# Recognition of a Blautia DUF2019 domain-containing protein by an antibody Fv

Target, DUF2019 domain-containing protein from Blautia: MKSSSRELDDKFLSSGQENIRLAIALERFFELCPQDGALYGQYRDYLKKRFRPAMEKLIRARETENVKVLFGLAEVTSVQMDELLALAQKYGNTECVLWLLSKKEEQFGFGGKDMEL

Starting Fv, with VH and VL each numbered sequentially: VH: QVQLVQSGAEVKKPGSSVKVSCKASGGIFSDYPIGWVRQAPGQGLEWMGVISLLLGSTDYPQRFQGRVTITADESTATAYMELRSLRSDDTAVYYCARGRLGALRSGIMLYWGQGTLVTVSS VL: DIQMTQSPSSLSASVGDRVTITCRASDMIKYGLNWYQHKPGEAPKLLIYSASKLHTGVPSRFSGSGSGTDFTLTINNLQPEDFATYYCQQRYSSLSSFGGGTKVEIK

Predicted complex (target, then binder):
């Protein structure tokens, strides 16, 4: 019997098309946990490599819990934080904007421009 | 805001076909698979199939293979389900549903259309 | 295709009760199982995905467990609004399928 999860995982590992790989990773990674071994690690490493496009799709889709998970896997720099805020504002994702501002305060503190809207 | 709006109720004769539309809004249409589910009176939910524009694929259960065709028009953000050779036991409410982001399978049906009643009677 | 056997087909319970609904898959589906709530006149609603993950906005009194072939939906502290029919769905294979449903009636 052909499994849809196995089919996706096989396609992720074999595809040369990054848009297909990203779409599969954005589905499959969040269905896995560290106990799933090497497969979990391969998806994790891929999403970290493709962090900006992955976050953009999650923010646009309002997948805010998955945004938080992926955010927690990366060591987000101050520059990257501002890029994520810009994406959340671009797509009108107010929940994500508020969450990101909270994380920015925790990690870096606020500058004057953060209070300008 | 995600919204799926289906075409209106239909009354059909046995042997004919029906084509139900499902217009999706919210997000990029091709990022999301569209699945189809029906419920006959007094019965449970029944999976009819799915289309993934990103993969360029459709999948149907064996019992519907050859009778159902699921298509989509990206330019109008509309999916269609056509069921042919209608029988009285095809009388049901037909739902479209959208999967999650990046889902190439429609297995996690997050948003649902309002349903379309199709009545097959002579 | 993978058949999903859901039990019981119906049950009656009082507000405040804990109820348990089970699904068994005819083949290994790992964590590829969702739970939906369906009320008359409404479209189905996602409750649980990937066996145990609670969908956003679903009350924490709902929980899912299991893996492989045997899965359980548990409703703690049953509320009047929980009167509905509940369905499991496997999504492990490319050909999804639903269980037969469990109608929960409030005594």
């Amino acid at each position: 019997m052909k499994s849809s999860s196995r089919e996706l995982d096989d396609k992720f590992l074999s595809s040369g098309q990054e848009n297909i790989r990203l779409a599969i990773a954005l589905e499959r990674f969040f269905e896995l946990c560290p106990q799933d071994g090497a497969l979990y690690g391969q998806y994790r490493d891929y999403l970290k490599k493709r962090f900006r496009p992955a976050m953009e799709k999650l923010i646009r889709a309002r997948e805010t819990e998955n945004v938080k998970v992926l955010f927690g896997l990366a060591e987000v720099t101050s520059v990257q934080m501002d890029e994520l805020l810009a994406l959340a504002q671009k797509y009108g994702n107010t929940e994500c904007v508020l969450w990101l501002l909270s994380k920015k305060e925790e990690q870096f503190g606020f500058g004057g421009k953060d209070m300008e809207l | 805001q995600v919204q799926l709006v289906q075409s209106g109720a239909e009354v059909k004769k046995p042997g004919s076909s029906v084509k139900v539309s499902c217009k999706a809004s919210g997000g990029i249409f091709s990022d999301y698979p569209i699945g189809w589910v029906r419920q006959a009176p007094g019965q449970g939910l029944e999976w009819m199939g799915v289309i993934s524009l990103l993969l360029g694929s459709t999948d149907y259960p064996q019992r519907f293979q050859g009778r159902v065709t699921i298509t989509a028009d990206e330019s109008t953000a509309t999916a269609y389900m056509e069921l042919r050779s209608l029988r009285s036991d095809d009388t049901a409410v037909y739902y479209c549903a959208r999967g999650r982001l990046g889902a190439l399978r429609s297995g996690i049906m997050l948003y649902w259309g309002q349903g379309t009643l199709v009545t097959v009677s002579s | 295709d993978i058949q999903m056997t859901q039990s019981p087909s119906s049950l009656s319970a009082s507000v405040g009760d804990r109820v348990t609904i089970t699904c068994r898959a005819s083949d290994m589906i790992k964590y590829g199982l969702n739970w939906y709530q369906h009320k008359p006149g409404e479209a189905p609603k996602l409750l649980i995905y990937s066996a145990s993950k609670l969908h956003t906005g679903v009350p924490s009194r709902f929980s899912g467990s299991g893996s492989g072939t045997d899965f359980t939906l548990t409703i703690n502290n049953l509320q009047p609004e929980d009167f509905a029919t509940y369905y499991c769905q496997q999504r492990y294979s490319s050909l999804s399928s639903f269980g037969g449903g469990t109608k929960v009636e409030i005594k």

All structures and binding effects here were computed rather than measured, and may be mistaken.

## 1. VH L55W, A103R, L104H and VL D27L

In the starting design, the first reference, VH L55 lay against target K11, VH A103 grazed target E27, and VH L104 rested on target L8 and I24. VL D27 made no lasting contact.

The mutant ranked far worse and could not be placed reliably on the target. Enlarging several interface residues together may have crowded the site, but no single cause could be identified.

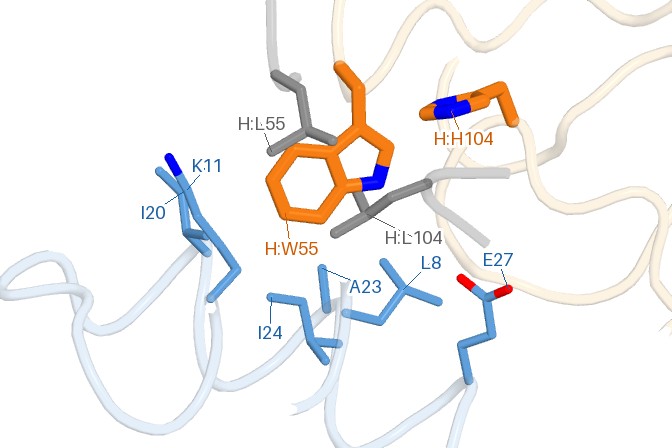
VH L55W and L104H near target L8, K11, I20 and I24, with old side chains gray, new ones orange and target residues blue. In every panel, a dashed line is a polar contact in that particular model; some don't hold up in repeat predictions, and the text doesn't count them.

## 2. VH L104N and VL Y31N, G32L, L95T

VH L104, in CDR-H3, made hydrophobic contact with target L8 and I24. None of the VL residues engaged the target consistently.

This combination was predicted to strengthen binding and became the reference. VH N104 settled against target E27 and formed a backbone hydrogen bond to it, while VL L32 just reached target S5. A small polar residue may have suited this partly charged surface better than leucine, although the VL mutations could also have contributed.

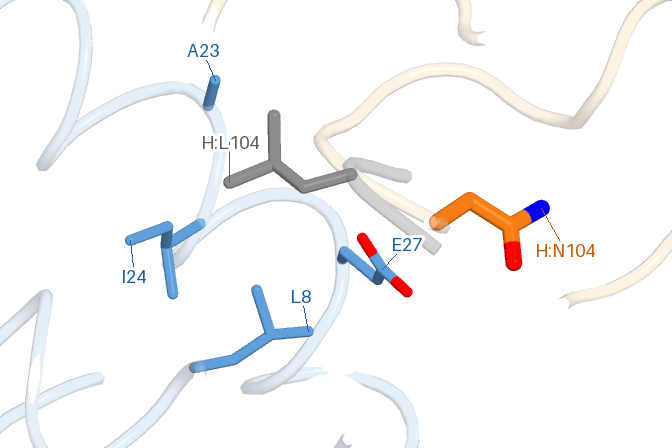
VH L104N with target L8, A23, I24 and E27.

## 3. VH I28F and VL L32F

VH I28, in CDR-H1, leaned on target R60, and VL L32 only brushed target S5.

The mutant ranked better, and both phenylalanines were carried forward. VH F28 reached target Y91 as well as R60, VL F32 sat more fully against target S5, and VH D31 gained a salt bridge with target R60. The broad rings probably covered more surface, though their separate effects were unresolved.

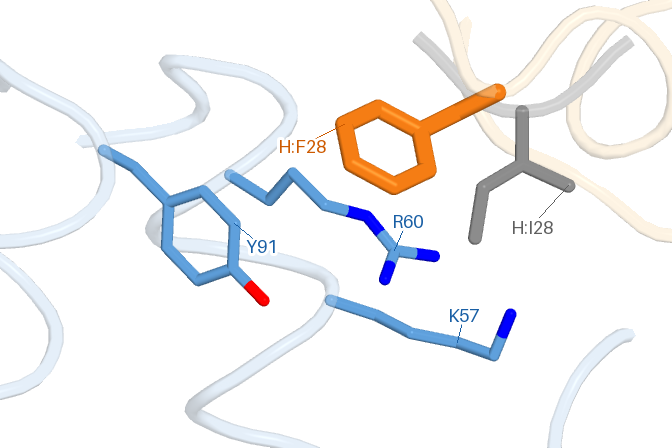
VH I28F with target K57, R60 and Y91.

## 4. VH F28I, Y32H, I108T and VL F32L

VH F28 contacted target R60 and Y91, VH Y32 met target A61, and VL F32 covered target S5. VH I108 had no regular partner on the target.

These mutations were expected to hurt, so the reference stood. The target Y91 contact and the bridge from VH D31 to target R60 disappeared, and the contacts with target A61 and S5 became marginal. A new contact between VH L101 and target L26 apparently did not compensate for the smaller side chains.

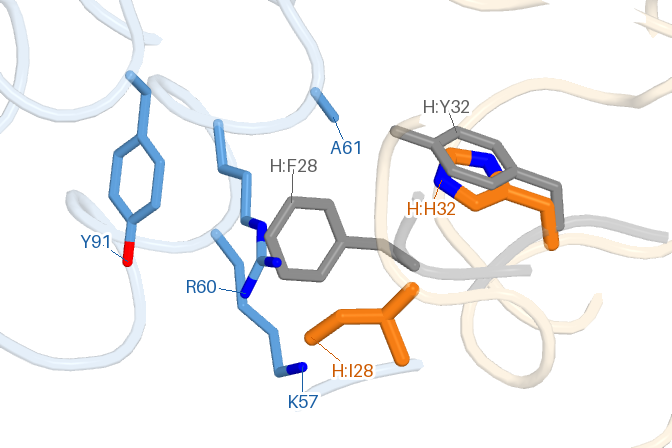
VH F28I and Y32H with target K57, R60, A61 and Y91.

## 5. VH F28T, D31E and VL F32G, Y92R

VH F28 and VL F32 held the contacts just described, and VH D31 formed salt bridges with target K57 and R60. VL Y92 lay on target S3, its backbone hydrogen-bonded to that of target S4.

A large destabilization of the complex was predicted, and the mutant was dropped. No dependable binding geometry emerged. Removing aromatic surface from both chains was a plausible cause, as was lengthening the acidic side chain.

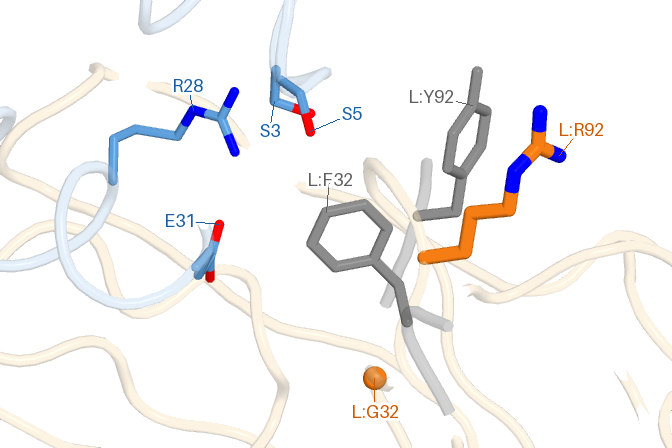
VL Y92R and F32G with target S3, S5, R28 and E31.

## 6. VH F28I, G99Y, R105P and VL S96T

VH F28 touched target R60 and Y91. VH R105, originally salt-bridged to target E31, by now only skimmed target S4, E7 and E27. VH G99 and VL S96 made no persistent contact.

Ranking far better, this mutant became the reference. VH N104 gained hydrogen bonds to target S4 and S5, and VH R100 drew against target E63. VH I28 kept target R60, but Y91 was no longer reached, and the bridge from VH D31 to target R60 was among other contacts lost.

VH P105 scarcely met target S4, while VH Y99 and VL T96 did not engage the target, so the benefit was probably indirect. Adding proline and removing glycine both restrict a backbone, and may have held CDR-H3 in a favorable shape.

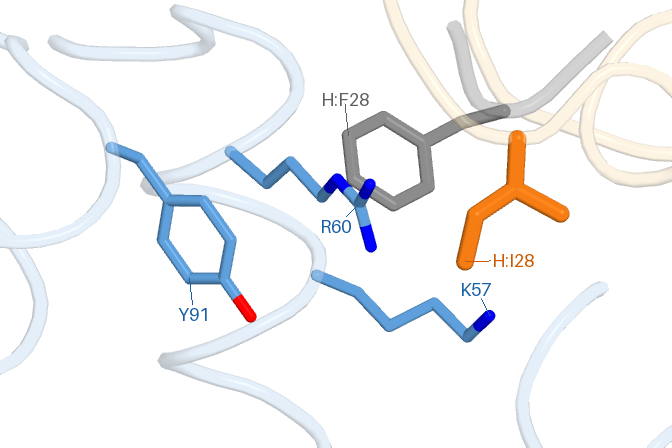
VH F28I with target K57, R60 and Y91.

## 7. VH G27A, L54V, P105E and VL S93T

VH L54 rested on target I20. The other contacts were light: VH G27 with target R60, VH P105 with target S4, and VL S93 with target M1 and S4.

Predicted binding weakened greatly, and the reference was kept. The mutant's placement was uncertain. Valine may have been too short to reach target I20, or losing proline may have loosened CDR-H3.

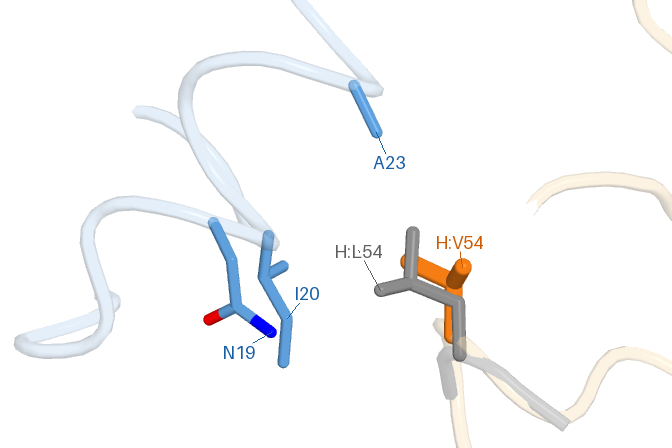
VH L54V, laid onto the reference pose, with target N19, I20 and A23.

## 8. VH Y32I and N104H

VH Y32 now only grazed target A61. VH N104 hydrogen-bonded to target S4 and S5, touched L8, and kept its backbone bond to E27.

The pair ranked worse and was not retained. VH H104 preserved the bonds to target S4 and E27 but lost the one to S5, and VH I32 no longer engaged the target. Although VH L101 and A103 gained nonpolar contacts, the bulkier imidazole may have matched the serines less well than the amide.

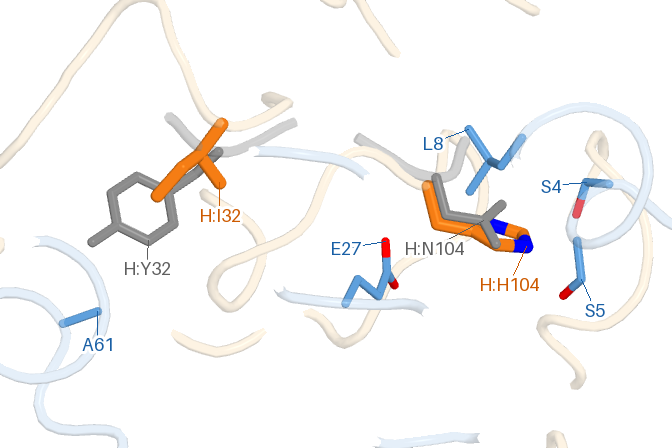
VH N104H and Y32I with target S4, S5, L8, E27 and A61.

## 9. VH G27V and L101H

VH G27 lay at the edge of target R60, and VH L101 sat against target A61.

The mutations were expected to hurt considerably and were discarded. VH V27 made no steady contact, and VH H101 left target A61 for E27. VH A103 lost its backbone bond to target E27, and VH N104 gained a bond to E27 but lost the one to S5. A polar ring in place of a hydrophobic anchor may have shifted the loop.

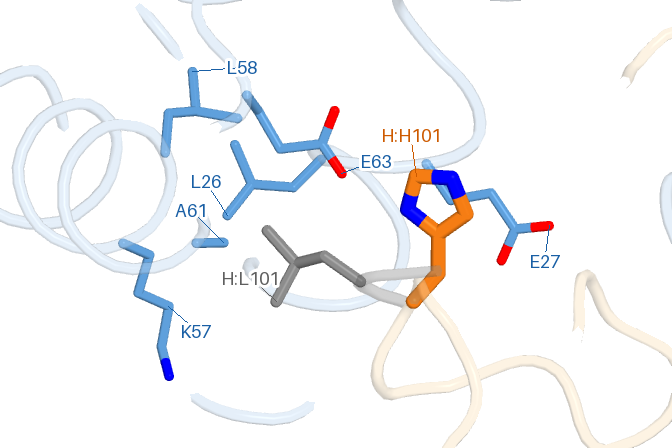
VH L101H with target L26, E27, K57, L58, A61 and E63.

## 10. VH L55W and VL F32Y

VH L55 lay along target K11, and VL F32 covered target S5.

Together the mutations were predicted to destabilize the complex, leaving the reference in place. Yet VH W55 spread across target L8, K11, I20 and I24, and VL Y32 added a hydrogen bond to target R28. These gains did not explain the result, though the loss of the bond between VH N104 and target S5 may have outweighed them.

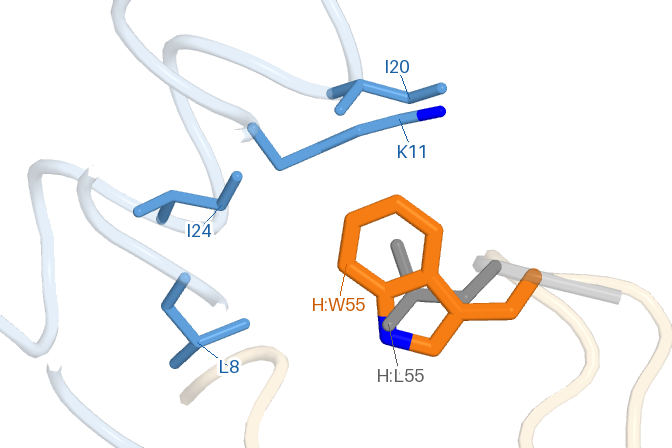
VH L55W with target L8, K11, I20 and I24.

## 11. VH G102T and VL S93Q

VH G102 passed lightly over target A23 and E27, and VL S93 brushed target M1 and S4.

This mutant ranked far worse and was set aside. VH T102 hydrogen-bonded to target E27, and VL Q93 reached further onto target M1. However, the bonds from VH A103 to target E27 and from VH N104 to target S5 were lost. Branched threonine may have distorted a turn that glycine accommodated.

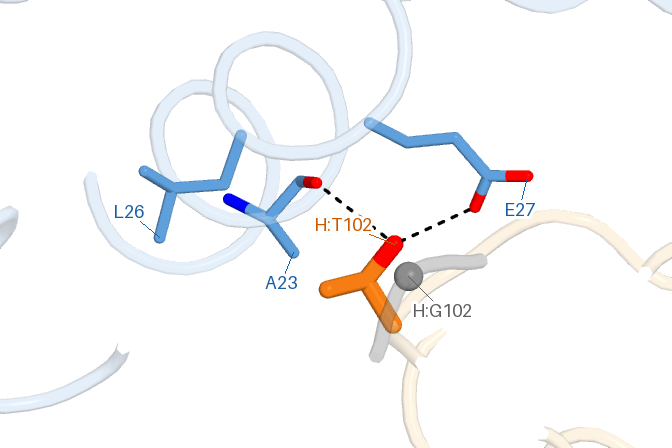
VH G102T with target A23, L26 and E27.

## 12. VH I28T, S57Y, N104P and VL Y92R

VH I28 contacted target R60, VH N104 bonded to target S4, S5 and E27, and VL Y92 held target S3 and S4. VH S57 had no stable contact.

Much weaker binding was predicted, so nothing was carried forward. No trustworthy complex was obtained. Proline has neither a polar side chain nor a backbone NH, so it probably could not replace VH N104, although the other mutations may have shared the blame.

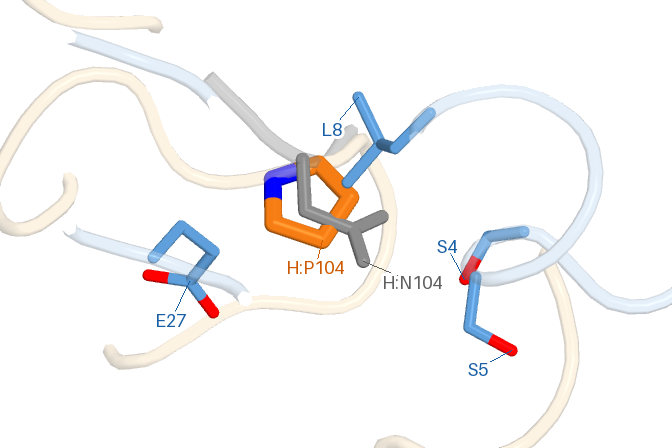
VH N104P with target S4, S5, L8 and E27.

## 13. VH L55I, G102N, P105I and VL Y92F

VH L55 met target K11, and VL Y92 met target S3 and S4. VH G102 skirted target A23 and E27, as VH P105 did target S4.

The reference remained, since the mutant ranked far worse. Its orientation on the target was unresolved. VH L55I and VL Y92F were chemically conservative, so suspicion fell more on the loss of glycine and proline from CDR-H3.

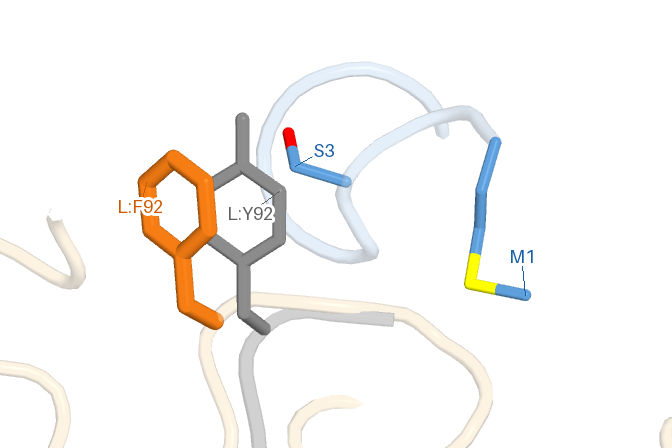
VL Y92F with target M1 and S3.

## 14. VH G27R, G102A, S106N and VL Y92V

VH G27, G102 and S106 made glancing contacts with target R60, A23 and E27, and S4, respectively. VL Y92 lay against target S3 and bonded to S4.

The set was predicted to destabilize the complex severely and was rejected. With no reliable structure, the causes remained conjectural: VH R27 may have repelled target R60, and even alanine may have hindered the turn at VH 102.

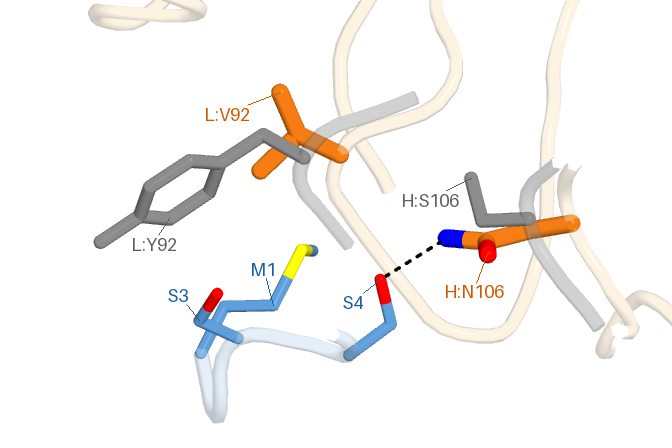
VL Y92V and VH S106N with target M1, S3 and S4.

## What the predictions favored

Mutant 6 was the best overall, ranking far better than the start with a confidently modelled interface. It carried VH G99Y, L104N and R105P, and VL Y31N, G32F, L95T and S96T.

Final design: VH: QVQLVQSGAEVKKPGSSVKVSCKASGGIFSDYPIGWVRQAPGQGLEWMGVISLLLGSTDYPQRFQGRVTITADESTATAYMELRSLRSDDTAVYYCARYRLGANPSGIMLYWGQGTLVTVSS VL: DIQMTQSPSSLSASVGDRVTITCRASDMIKNFLNWYQHKPGEAPKLLIYSASKLHTGVPSRFSGSGSGTDFTLTINNLQPEDFATYYCQQRYSSTTSFGGGTKVEIK

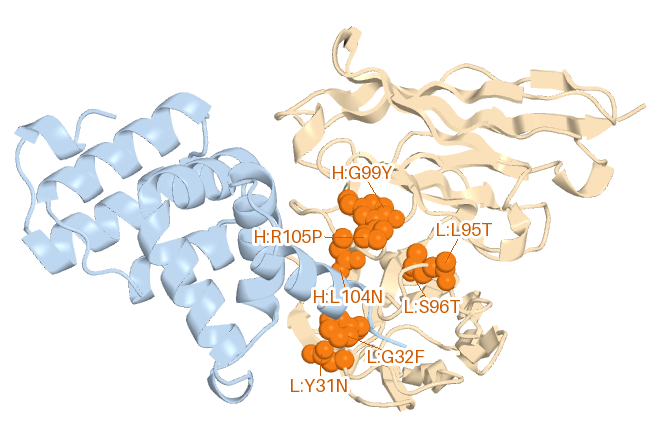
The final complex, with the target pale blue, the binder pale orange and side chains differing from the start as orange spheres.

The predictions favored a small polar amide at VH 104, bonding to target S4 and S5, with backbone bonds from VH 103 and 104 to target E27. Glycine at VH 102 and proline at VH 105 appeared to support this arrangement. Complementary charges flanked it: VH D31 with target K57, VH R100 with target E63, and VL R91 with target E27 and E31. Aliphatic residues at VH 28, 54, 55 and 101 met target R60, I20, K11 and A61, respectively, while aromatic VL F32 and Y92 covered target S5 and S3.

The predictions disfavored every mutant that replaced VH G27, G102, N104 or VL Y92, although none of these mutations was tested alone. Above all, they argued against adding bulk or new contacts at the expense of the CDR-H3 hydrogen bonds to target S5 and E27.